# A nanobody against a Bacillaceae glutaredoxin domain-containing protein

Target, a glutaredoxin domain-containing protein from Bacillaceae: MEQLTLYTITSCIECGKIKSYLNKKEIPFEEINLFEQPNKQQELLNYTGDSIVPTIIHMGKVLEIGDL

Starting nanobody, numbered sequentially along the chain: QVQLQESGGGLVQPGGSLRLSCAASGLTSGDYIIGWFRQAPGKEREFVAMIEWNDGSTDYADSVKGRFTISRDNGKNTVYLQMDSLKPEDTAVYYCAAVSLRRYSPTRILLYFSWGQGTQVTVSS

Here is the predicted structure of the unmutated complex.
């Protein structure tokens, strides 16, 4: 099943806005909090080249909110 | 460059207490999260506790809630982990970590992680 993956960090206001948007639109997603799982940072670097949050990944590609 | 130095580890009996310290230097203006992780032999490093530098908000792993308390020194760049009711399962190398949160754009934040060298905590009879 192809789900969106949302990379976040604790206490990130912009991450909270994205989560609220996805929940309101009832779009399912997996959240990866990079503070709680810092080893996942390498996955984000592989996709984007930077440790930037919030970042949405679907099918190996970065999505913008307007792509939903 | 953020640098972190842990101290306060040691050998303690089950039910005992230790207080770990993490001295941070090189913090610049901005937002930081500072926390503790631990790694037992043959296991992945796992989250223990965190504190937001600016507003003092805290969070804990379920396995330590009610036993561990994270805090910071007022006016100093030092974070503490008070560990009470210690169990053999708490035996691990404890690492301090800091994450700087820098605005990359109006909607995106760039993260930089810094790690300490670790301090051994051993809980044994």
């Amino acid at each position: 099943m192809e789900q969106l993956t949302l990379y976040t960090i604790t206490s990130c206001i912009e991450c909270g806005k994205i989560k609220s948007y996805l929940n309101k639109k009832e779009i399912p997603f997996e959240e990866i909090n990079l503070f709680e799982q810092p080893n996942k940072q390498q996955e984000l670097l592989n996709y984007t080249g930077d440790s930037i949050v919030p970042t949405i990944i679907h099918m190996g590609k970065v999505l913008e909110i307007g792509d939903l | 460059q953020v640098q972190l130095q842990e101290s306060g580890g040691g050998l303690v009996q089950p039910g005992g207490s230790l207080r770990l310290s993490c001295a941070a230097s090189g913090l610049t203006s901005g937002d930081y999260i500072i926390g503790w992780f631990r790694q037992a032999p043959g296991k992945e490093r796992e989250f223990v506790a965190m504190i937001e530098w600016n507003d003092g908000s805290t969070d804990y792993a379920d396995s330590v809630k009610g036993r561990f308390t994270i805090s910071r020194d007022n006016g100093k760049n030092t974070v503490y982990l008070q560990m009470d009711s210690l169990k053999p399962e708490d035996t691990a190398v404890y690492y301090c970590a800091a994450v700087s949160l820098r605005r990359y754009s109006p909607t995106r934040i760039l993260l930089y992680f810094s790690w300490g060298q670790g301090t051994q905590v051993t809980v044994s009879s």

Every structure and outcome here is a computed prediction, and none comes from an experiment.

## CDR3 and CDR2

The binder's Ser100, in CDR3, has no steady contact with the target. What happens if the first candidate changes serine 100 to glycine?

Result: It ranks about the same, so the starting design remains the running best. Gly100 makes no steady contact either, suggesting that the serine side chain contributes little.

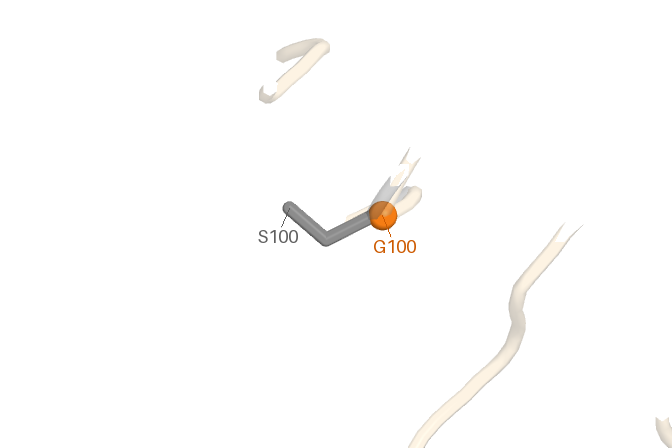
Serine 100 to glycine, with no target residue close enough to draw; close-ups show old side chains in gray, new ones in orange and target residues in blue. Throughout, dashed lines are the polar contacts of just the one model drawn; the text counts only contacts that most of the models share.

Also in CDR3, Leu110 grazes the target's Asp50, Ser51 and Ile52, while Phe113 packs against its Leu34, Pro38 and Gln41. How does the binder fare with leucine 110 to isoleucine and phenylalanine 113 to asparagine?

Result: Predicted affinity falls sharply, and no reliable binding pose emerges. Losing the aromatic ring may leave a nonpolar patch uncovered, though either substitution could be responsible.

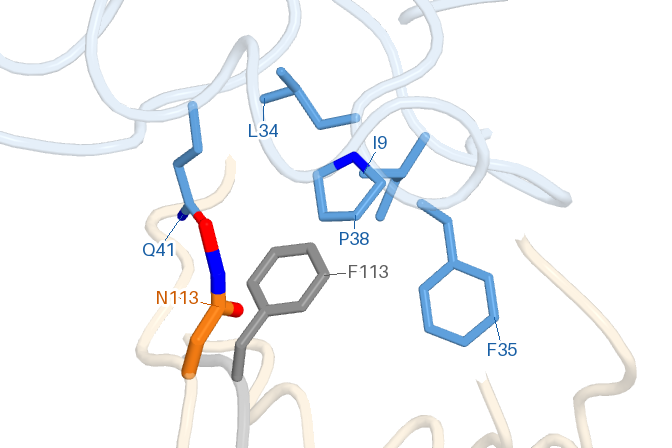
Phenylalanine 113 to asparagine, with the target's Leu34, Pro38 and Gln41.

In CDR2, the binder's Glu52 hydrogen-bonds to the target's Ser11. What comes of changing glutamate 52 to isoleucine?

Result: The candidate ranks better and becomes the running best. The binder's new Ile52 packs against the target's Thr10. Nonpolar packing probably suits this spot better than a charge that is costly to strip of water.

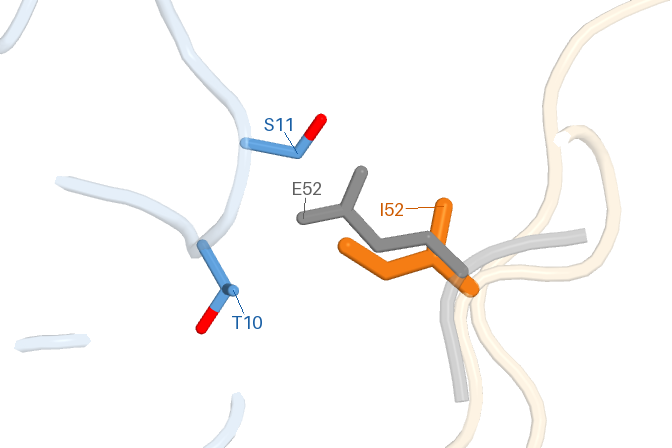
Glutamate 52 to isoleucine, beside the target's Thr10 and Ser11.

## CDR3 along the target's Asp50 to Val53

Next to the lightly engaged Leu110, the binder's Leu111 packs against the target's Ile9, Leu34 and Val53, and its backbone hydrogen-bonds to that of Ser51. What do leucine 110 to glutamine and leucine 111 to lysine do?

Result: This candidate is predicted to bind far worse, with no dependable pose. A charged lysine among nonpolar side chains is a likely cause, although the pair is not separated.

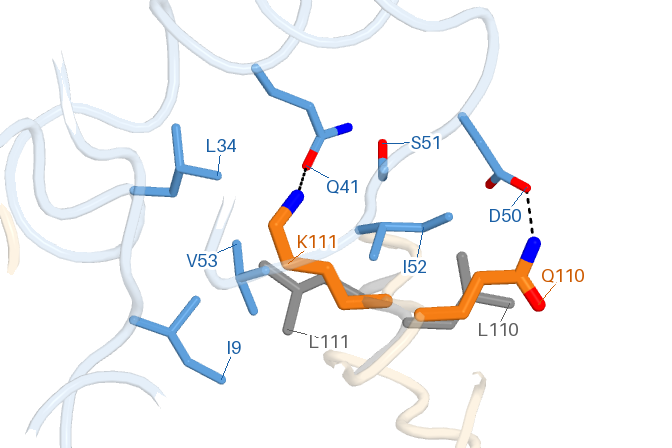
Leucine 110 to glutamine and leucine 111 to lysine, with the target's Ile9, Leu34 and Asp50 to Val53.

The binder's Leu101 only brushes the target's Ile9 and Thr10. What if leucine 101 to proline accompanies leucine 111 to glutamine, at the position facing the target's Ile9, Leu34 and Val53?

Result: Predicted affinity drops steeply. Gln111 keeps the backbone bond and still meets Ile9 and Val53, but loses Leu34, while Pro101 has no steady contact. The polar amide may fit this greasy site poorly, and proline may also distort the loop.

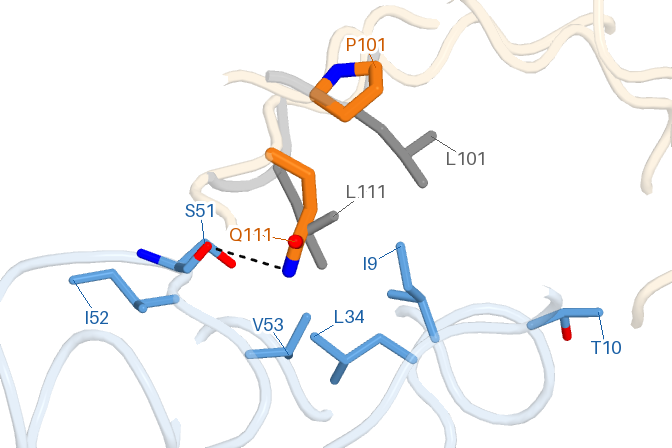
Leucine 101 to proline and leucine 111 to glutamine, with the target's Ile9, Thr10, Leu34 and Val53.

The binder's Tyr104 rests on the target's Ile52, and Leu101 still has only glancing contacts. Where do leucine 101 to isoleucine and tyrosine 104 to phenylalanine leave the design?

Result: It ranks worse. Phe104 keeps the packing and Ile101 has no steady contact, while the binder's Ile109 and Leu110 actually gain contacts. These changes do not explain the decline.

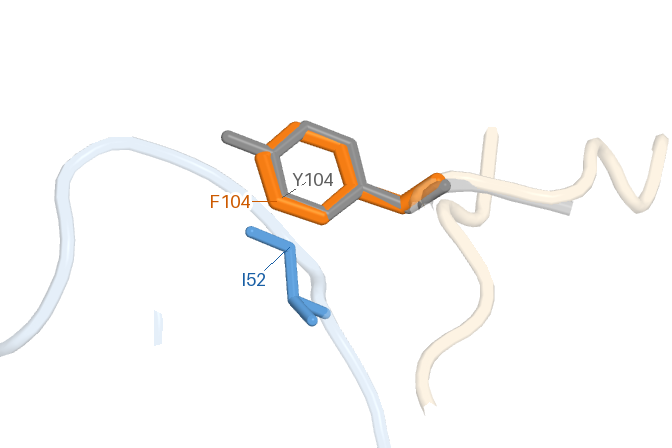
Tyrosine 104 to phenylalanine, beside the target's Ile52.

The binder's Ile109 forms a backbone hydrogen bond with the target's Val53, and Leu110 skims the target's Asp50 to Ile52. What follows from isoleucine 109 to tyrosine with leucine 110 to arginine?

Result: Predicted affinity rises, making this the running best. Tyr109 keeps the backbone bond and packs against the target's Cys12 and Glu14. Arg110 lies against the target's Ile52 and forms a salt bridge with Asp50, while the binder's Arg103 gains one with Glu14. Added packing and complementary charge plausibly help, but neither substitution can claim the gain alone.

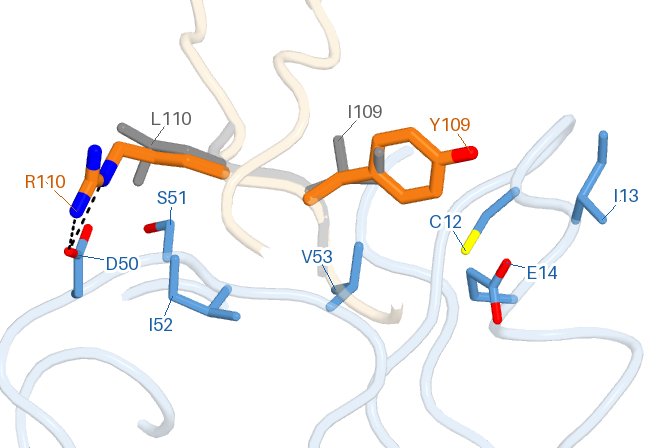
Isoleucine 109 to tyrosine and leucine 110 to arginine, with the target's Cys12, Glu14, Asp50, Ile52 and Val53.

## The loops facing the target's Ile9 to Glu14

In CDR1, Ile33 packs against the target's Ile9, Thr10 and Phe35, and CDR3's Leu101 now meets its Ile9 and Cys12. Do isoleucine 33 to leucine and leucine 101 to methionine make a difference?

Result: The ranking hardly moves, and the running best stands. Both new residues keep the same partners, so similar nonpolar side chains appear acceptable here.

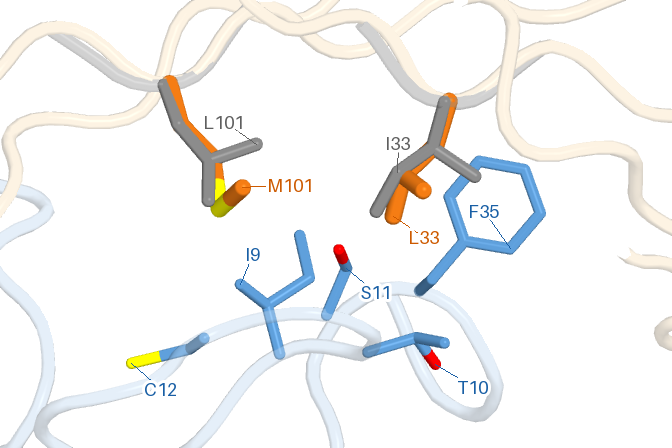
Isoleucine 33 to leucine and leucine 101 to methionine, with the target's Ile9, Thr10, Cys12 and Phe35.

The binder's Pro106 sits at the fringe of the target's Glu14, and Tyr109 covers both Glu14 and Cys12. How do proline 106 to alanine and tyrosine 109 to leucine compare?

Result: Predicted affinity holds steady, and neither substitution is kept. Leu109 retains Cys12 and the backbone bond to the target's Val53. The binder's Arg103 loses its salt bridge as Thr107 gains contact with Glu14, suggesting that neither the bridge nor the tyrosine ring is essential.

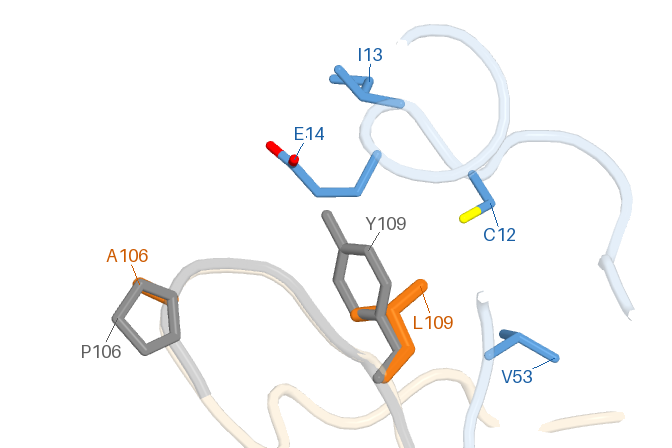
Proline 106 to alanine and tyrosine 109 to leucine, with the target's Cys12, Glu14 and Val53.

Back in CDR2, the binder's Ile52 now packs against the target's Thr10 and Ser11. What does isoleucine 52 to arginine bring?

Result: The candidate is predicted to bind worse. Arg52 hydrogen-bonds to the backbone of Ser11 but loses Thr10, and the binder's Ile33 and Leu101 also shed contacts. As with glutamate, a hydrogen bond seems a poor trade for nonpolar packing.

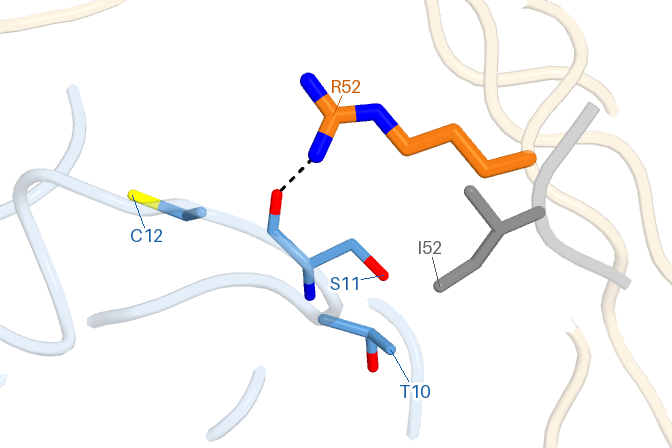
Isoleucine 52 to arginine, with the target's Thr10, Ser11 and Cys12.

CDR1's Asp31 has no lasting contact with the target. What is the effect of aspartate 31 to isoleucine?

Result: The candidate ranks level with the running best and is set aside. Ile31 makes no steady contact either. The binder's Tyr32 gains packing on the target's Ile9 and hydrogen bonds to the backbone of Thr10 and Ser11, but losses at binder positions 33, 52 and 101 may offset this.

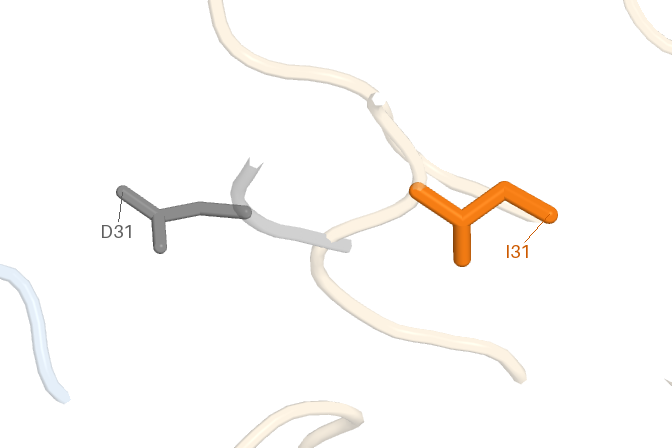
Aspartate 31 to isoleucine, with the old binder laid onto the new pose and no target residue near enough to draw.

## Packing around the target's Ile9 and Leu34

The binder's Tyr104 leans on the target's Ile52, and Leu111 on its Ile9, Leu34 and Val53. What about tyrosine 104 to histidine with leucine 111 to alanine?

Result: Predicted affinity falls. His104 keeps its partner, but Ala111 retains only the backbone bond to the target's Ser51. Alanine is probably too short to fill the site, though histidine may contribute too.

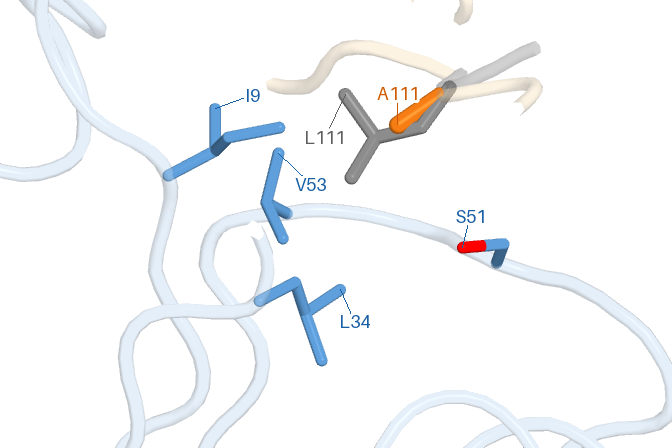
Leucine 111 to alanine, with the target's Ile9, Leu34, Ser51 and Val53.

The binder's Ile52 touches the target's Thr10 and Ser11, and Leu101 touches its Ile9 and Cys12. How does a candidate with isoleucine 52 to asparagine and leucine 101 to tyrosine rank?

Result: It ranks worse. Asn52 swaps packing for a hydrogen bond to Ser11, and Tyr101 merely grazes Thr10 and Ser11. Both give up nonpolar contact, so either could account for the drop.

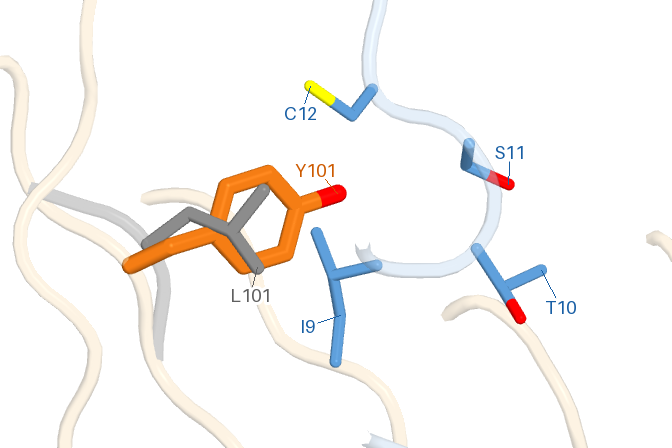
Leucine 101 to tyrosine, with the target's Ile9 to Cys12.

The binder's Phe113 lies against the target's Leu34 and Gln41, with Leu101 on its Ile9 and Cys12. What happens with leucine 101 to phenylalanine and phenylalanine 113 to asparagine?

Result: The pair is predicted to bind worse. Phe101 keeps Ile9 and trades Cys12 for Ser11, while Asn113 hydrogen-bonds to Gln41 but leaves Leu34. Both candidates carrying Asn113 fall, which points to the ring's value without isolating it.

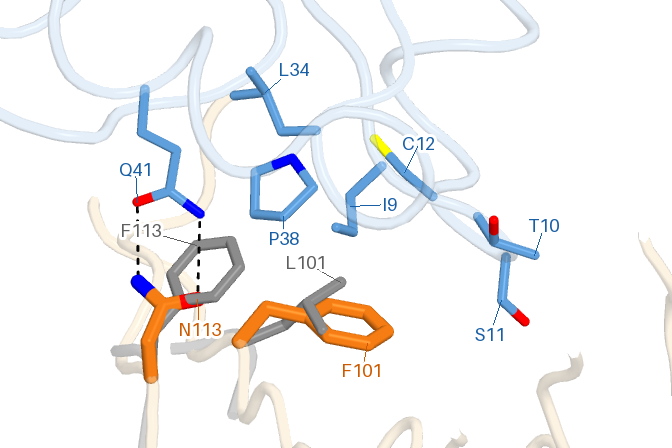
Leucine 101 to phenylalanine and phenylalanine 113 to asparagine, with the target's Ile9, Ser11, Cys12, Leu34 and Gln41.

## Along the CDR3 loop

The binder's Tyr112 lies between Leu111 and Phe113 but has no steady target contact. Does tyrosine 112 to glutamate matter?

Result: Predicted affinity is essentially unchanged, and tyrosine stays. Glu112 also remains clear of the target, which probably explains why a charge is tolerated.

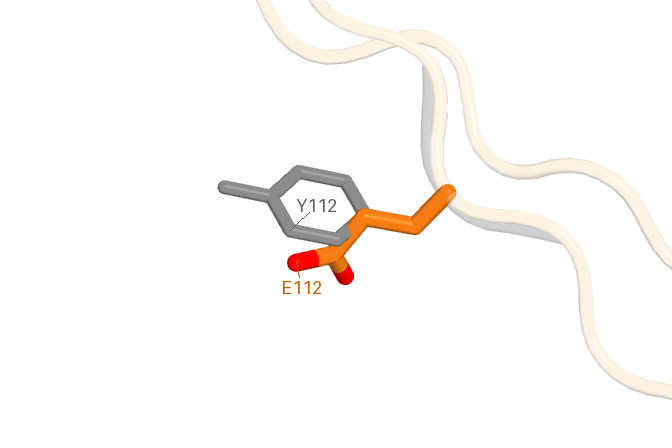
Tyrosine 112 to glutamate, with no target residue within drawing range.

The binder's Ser100 makes no steady contact, whereas Arg108 packs against the target's Ile52 and Val53 and forms a salt bridge with its Glu64. What do serine 100 to alanine and arginine 108 to alanine produce?

Result: The candidate ranks better and takes over as the running best. Ala100 stays off the target, and Ala108 only brushes its Glu14, Ile52, Val53 and Pro54. The contacts do not explain the gain, since a salt bridge is lost. One or both alanines might favor the loop's bound shape.

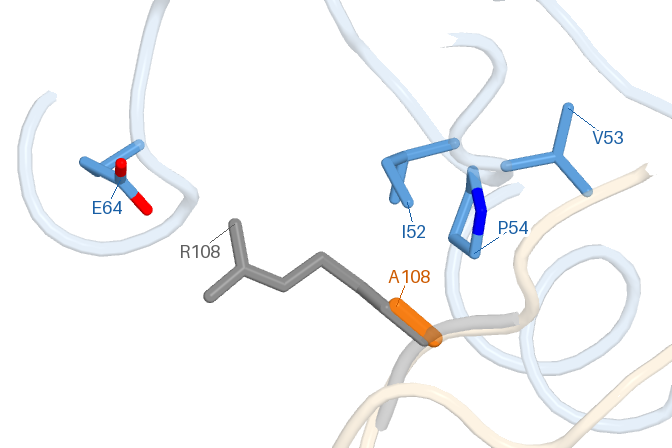
Arginine 108 to alanine, with the target's Ile52, Val53, Pro54 and Glu64.

The binder's Val99 packs against the target's Ile9 and Phe35, and Arg110 engages its Asp50 and Ile52. How does the design respond to valine 99 to proline and arginine 110 to histidine?

Result: It ranks far worse, and no trustworthy pose is found. Proline could bend the base of CDR3, and the shorter, mostly neutral histidine is unlikely to keep the salt bridge. Their effects cannot be told apart.

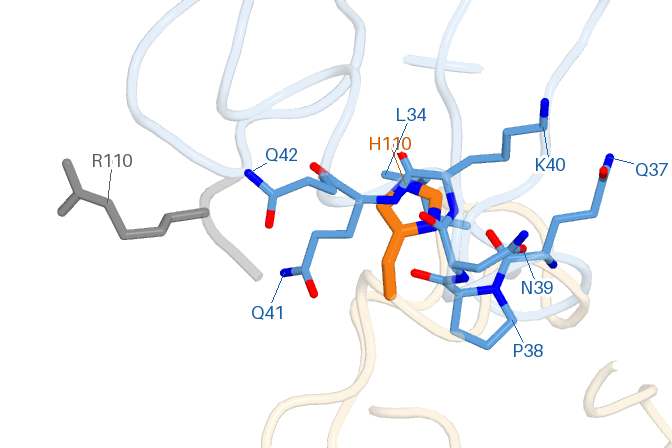
Arginine 110 to histidine, with the variant laid onto the earlier design's pose and the target's Leu34 and Gln37 to Gln42 drawn.

The binder's Leu111 still packs against the target's Ile9, Leu34 and Val53. What does leucine 111 to glycine do on its own?

Result: Predicted affinity falls a long way. Gly111 still hydrogen-bonds to the target's Ser51 through its backbone, but all its packing is gone. This isolates the leucine's importance, probably as a filler of the nonpolar site, though glycine may also loosen the loop.

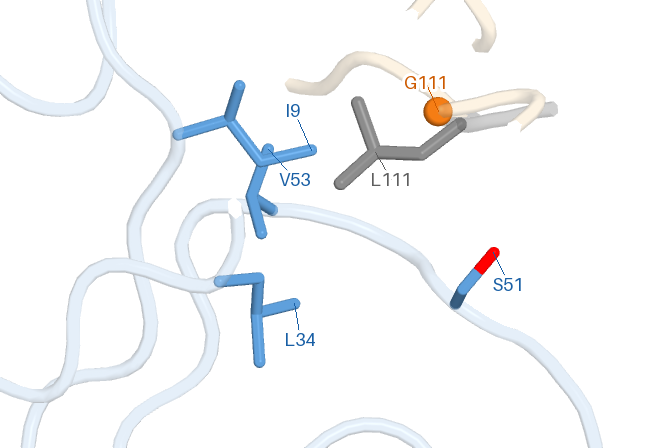
Leucine 111 to glycine, with the target's Ile9, Leu34, Ser51 and Val53.

## What this target wants

The best design carries glutamate 52 to isoleucine, serine 100 to alanine, arginine 108 to alanine, isoleucine 109 to tyrosine and leucine 110 to arginine. It ranks far better than the start, and its interface is predicted with confidence.

Its sequence: QVQLQESGGGLVQPGGSLRLSCAASGLTSGDYIIGWFRQAPGKEREFVAMIIWNDGSTDYADSVKGRFTISRDNGKNTVYLQMDSLKPEDTAVYYCAAVALRRYSPTAYRLYFSWGQGTQVTVSS

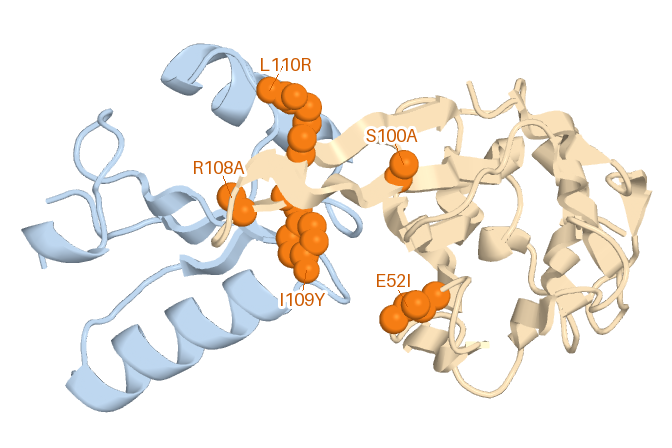
The whole final complex, with the target in pale blue, the binder in pale orange and side chains that differ from the start as orange spheres.

The predictions favor a largely nonpolar interface. The binder's Leu111 fills the site among the target's Ile9, Leu34 and Val53, with Phe113 alongside on Leu34 and Gln41. The binder's Ile33, Phe37, Phe47, Met50 and Val99 surround the target's Phe35, and Trp115 covers its Pro38. Near the target's Ile9 to Cys12, the predictions favor isoleucine at binder position 52 and leucine or methionine at 101.

Binder positions 109 and 111 hold the target's Val53 and Ser51 through backbone hydrogen bonds. Tyrosine or leucine appears to serve at 109, Tyr104 rests on the target's Ile52, and Arg110 complements its Asp50. Positions 31, 100 and 112 tolerate the substitutions tried, and 108 does not need its arginine.

The predictions argue most clearly against small or polar residues at binder position 111 and charged ones at 52. On evidence from paired substitutions only, they also disfavor asparagine at 52 or 113, proline at 99 or 101, and aromatic rings at 101.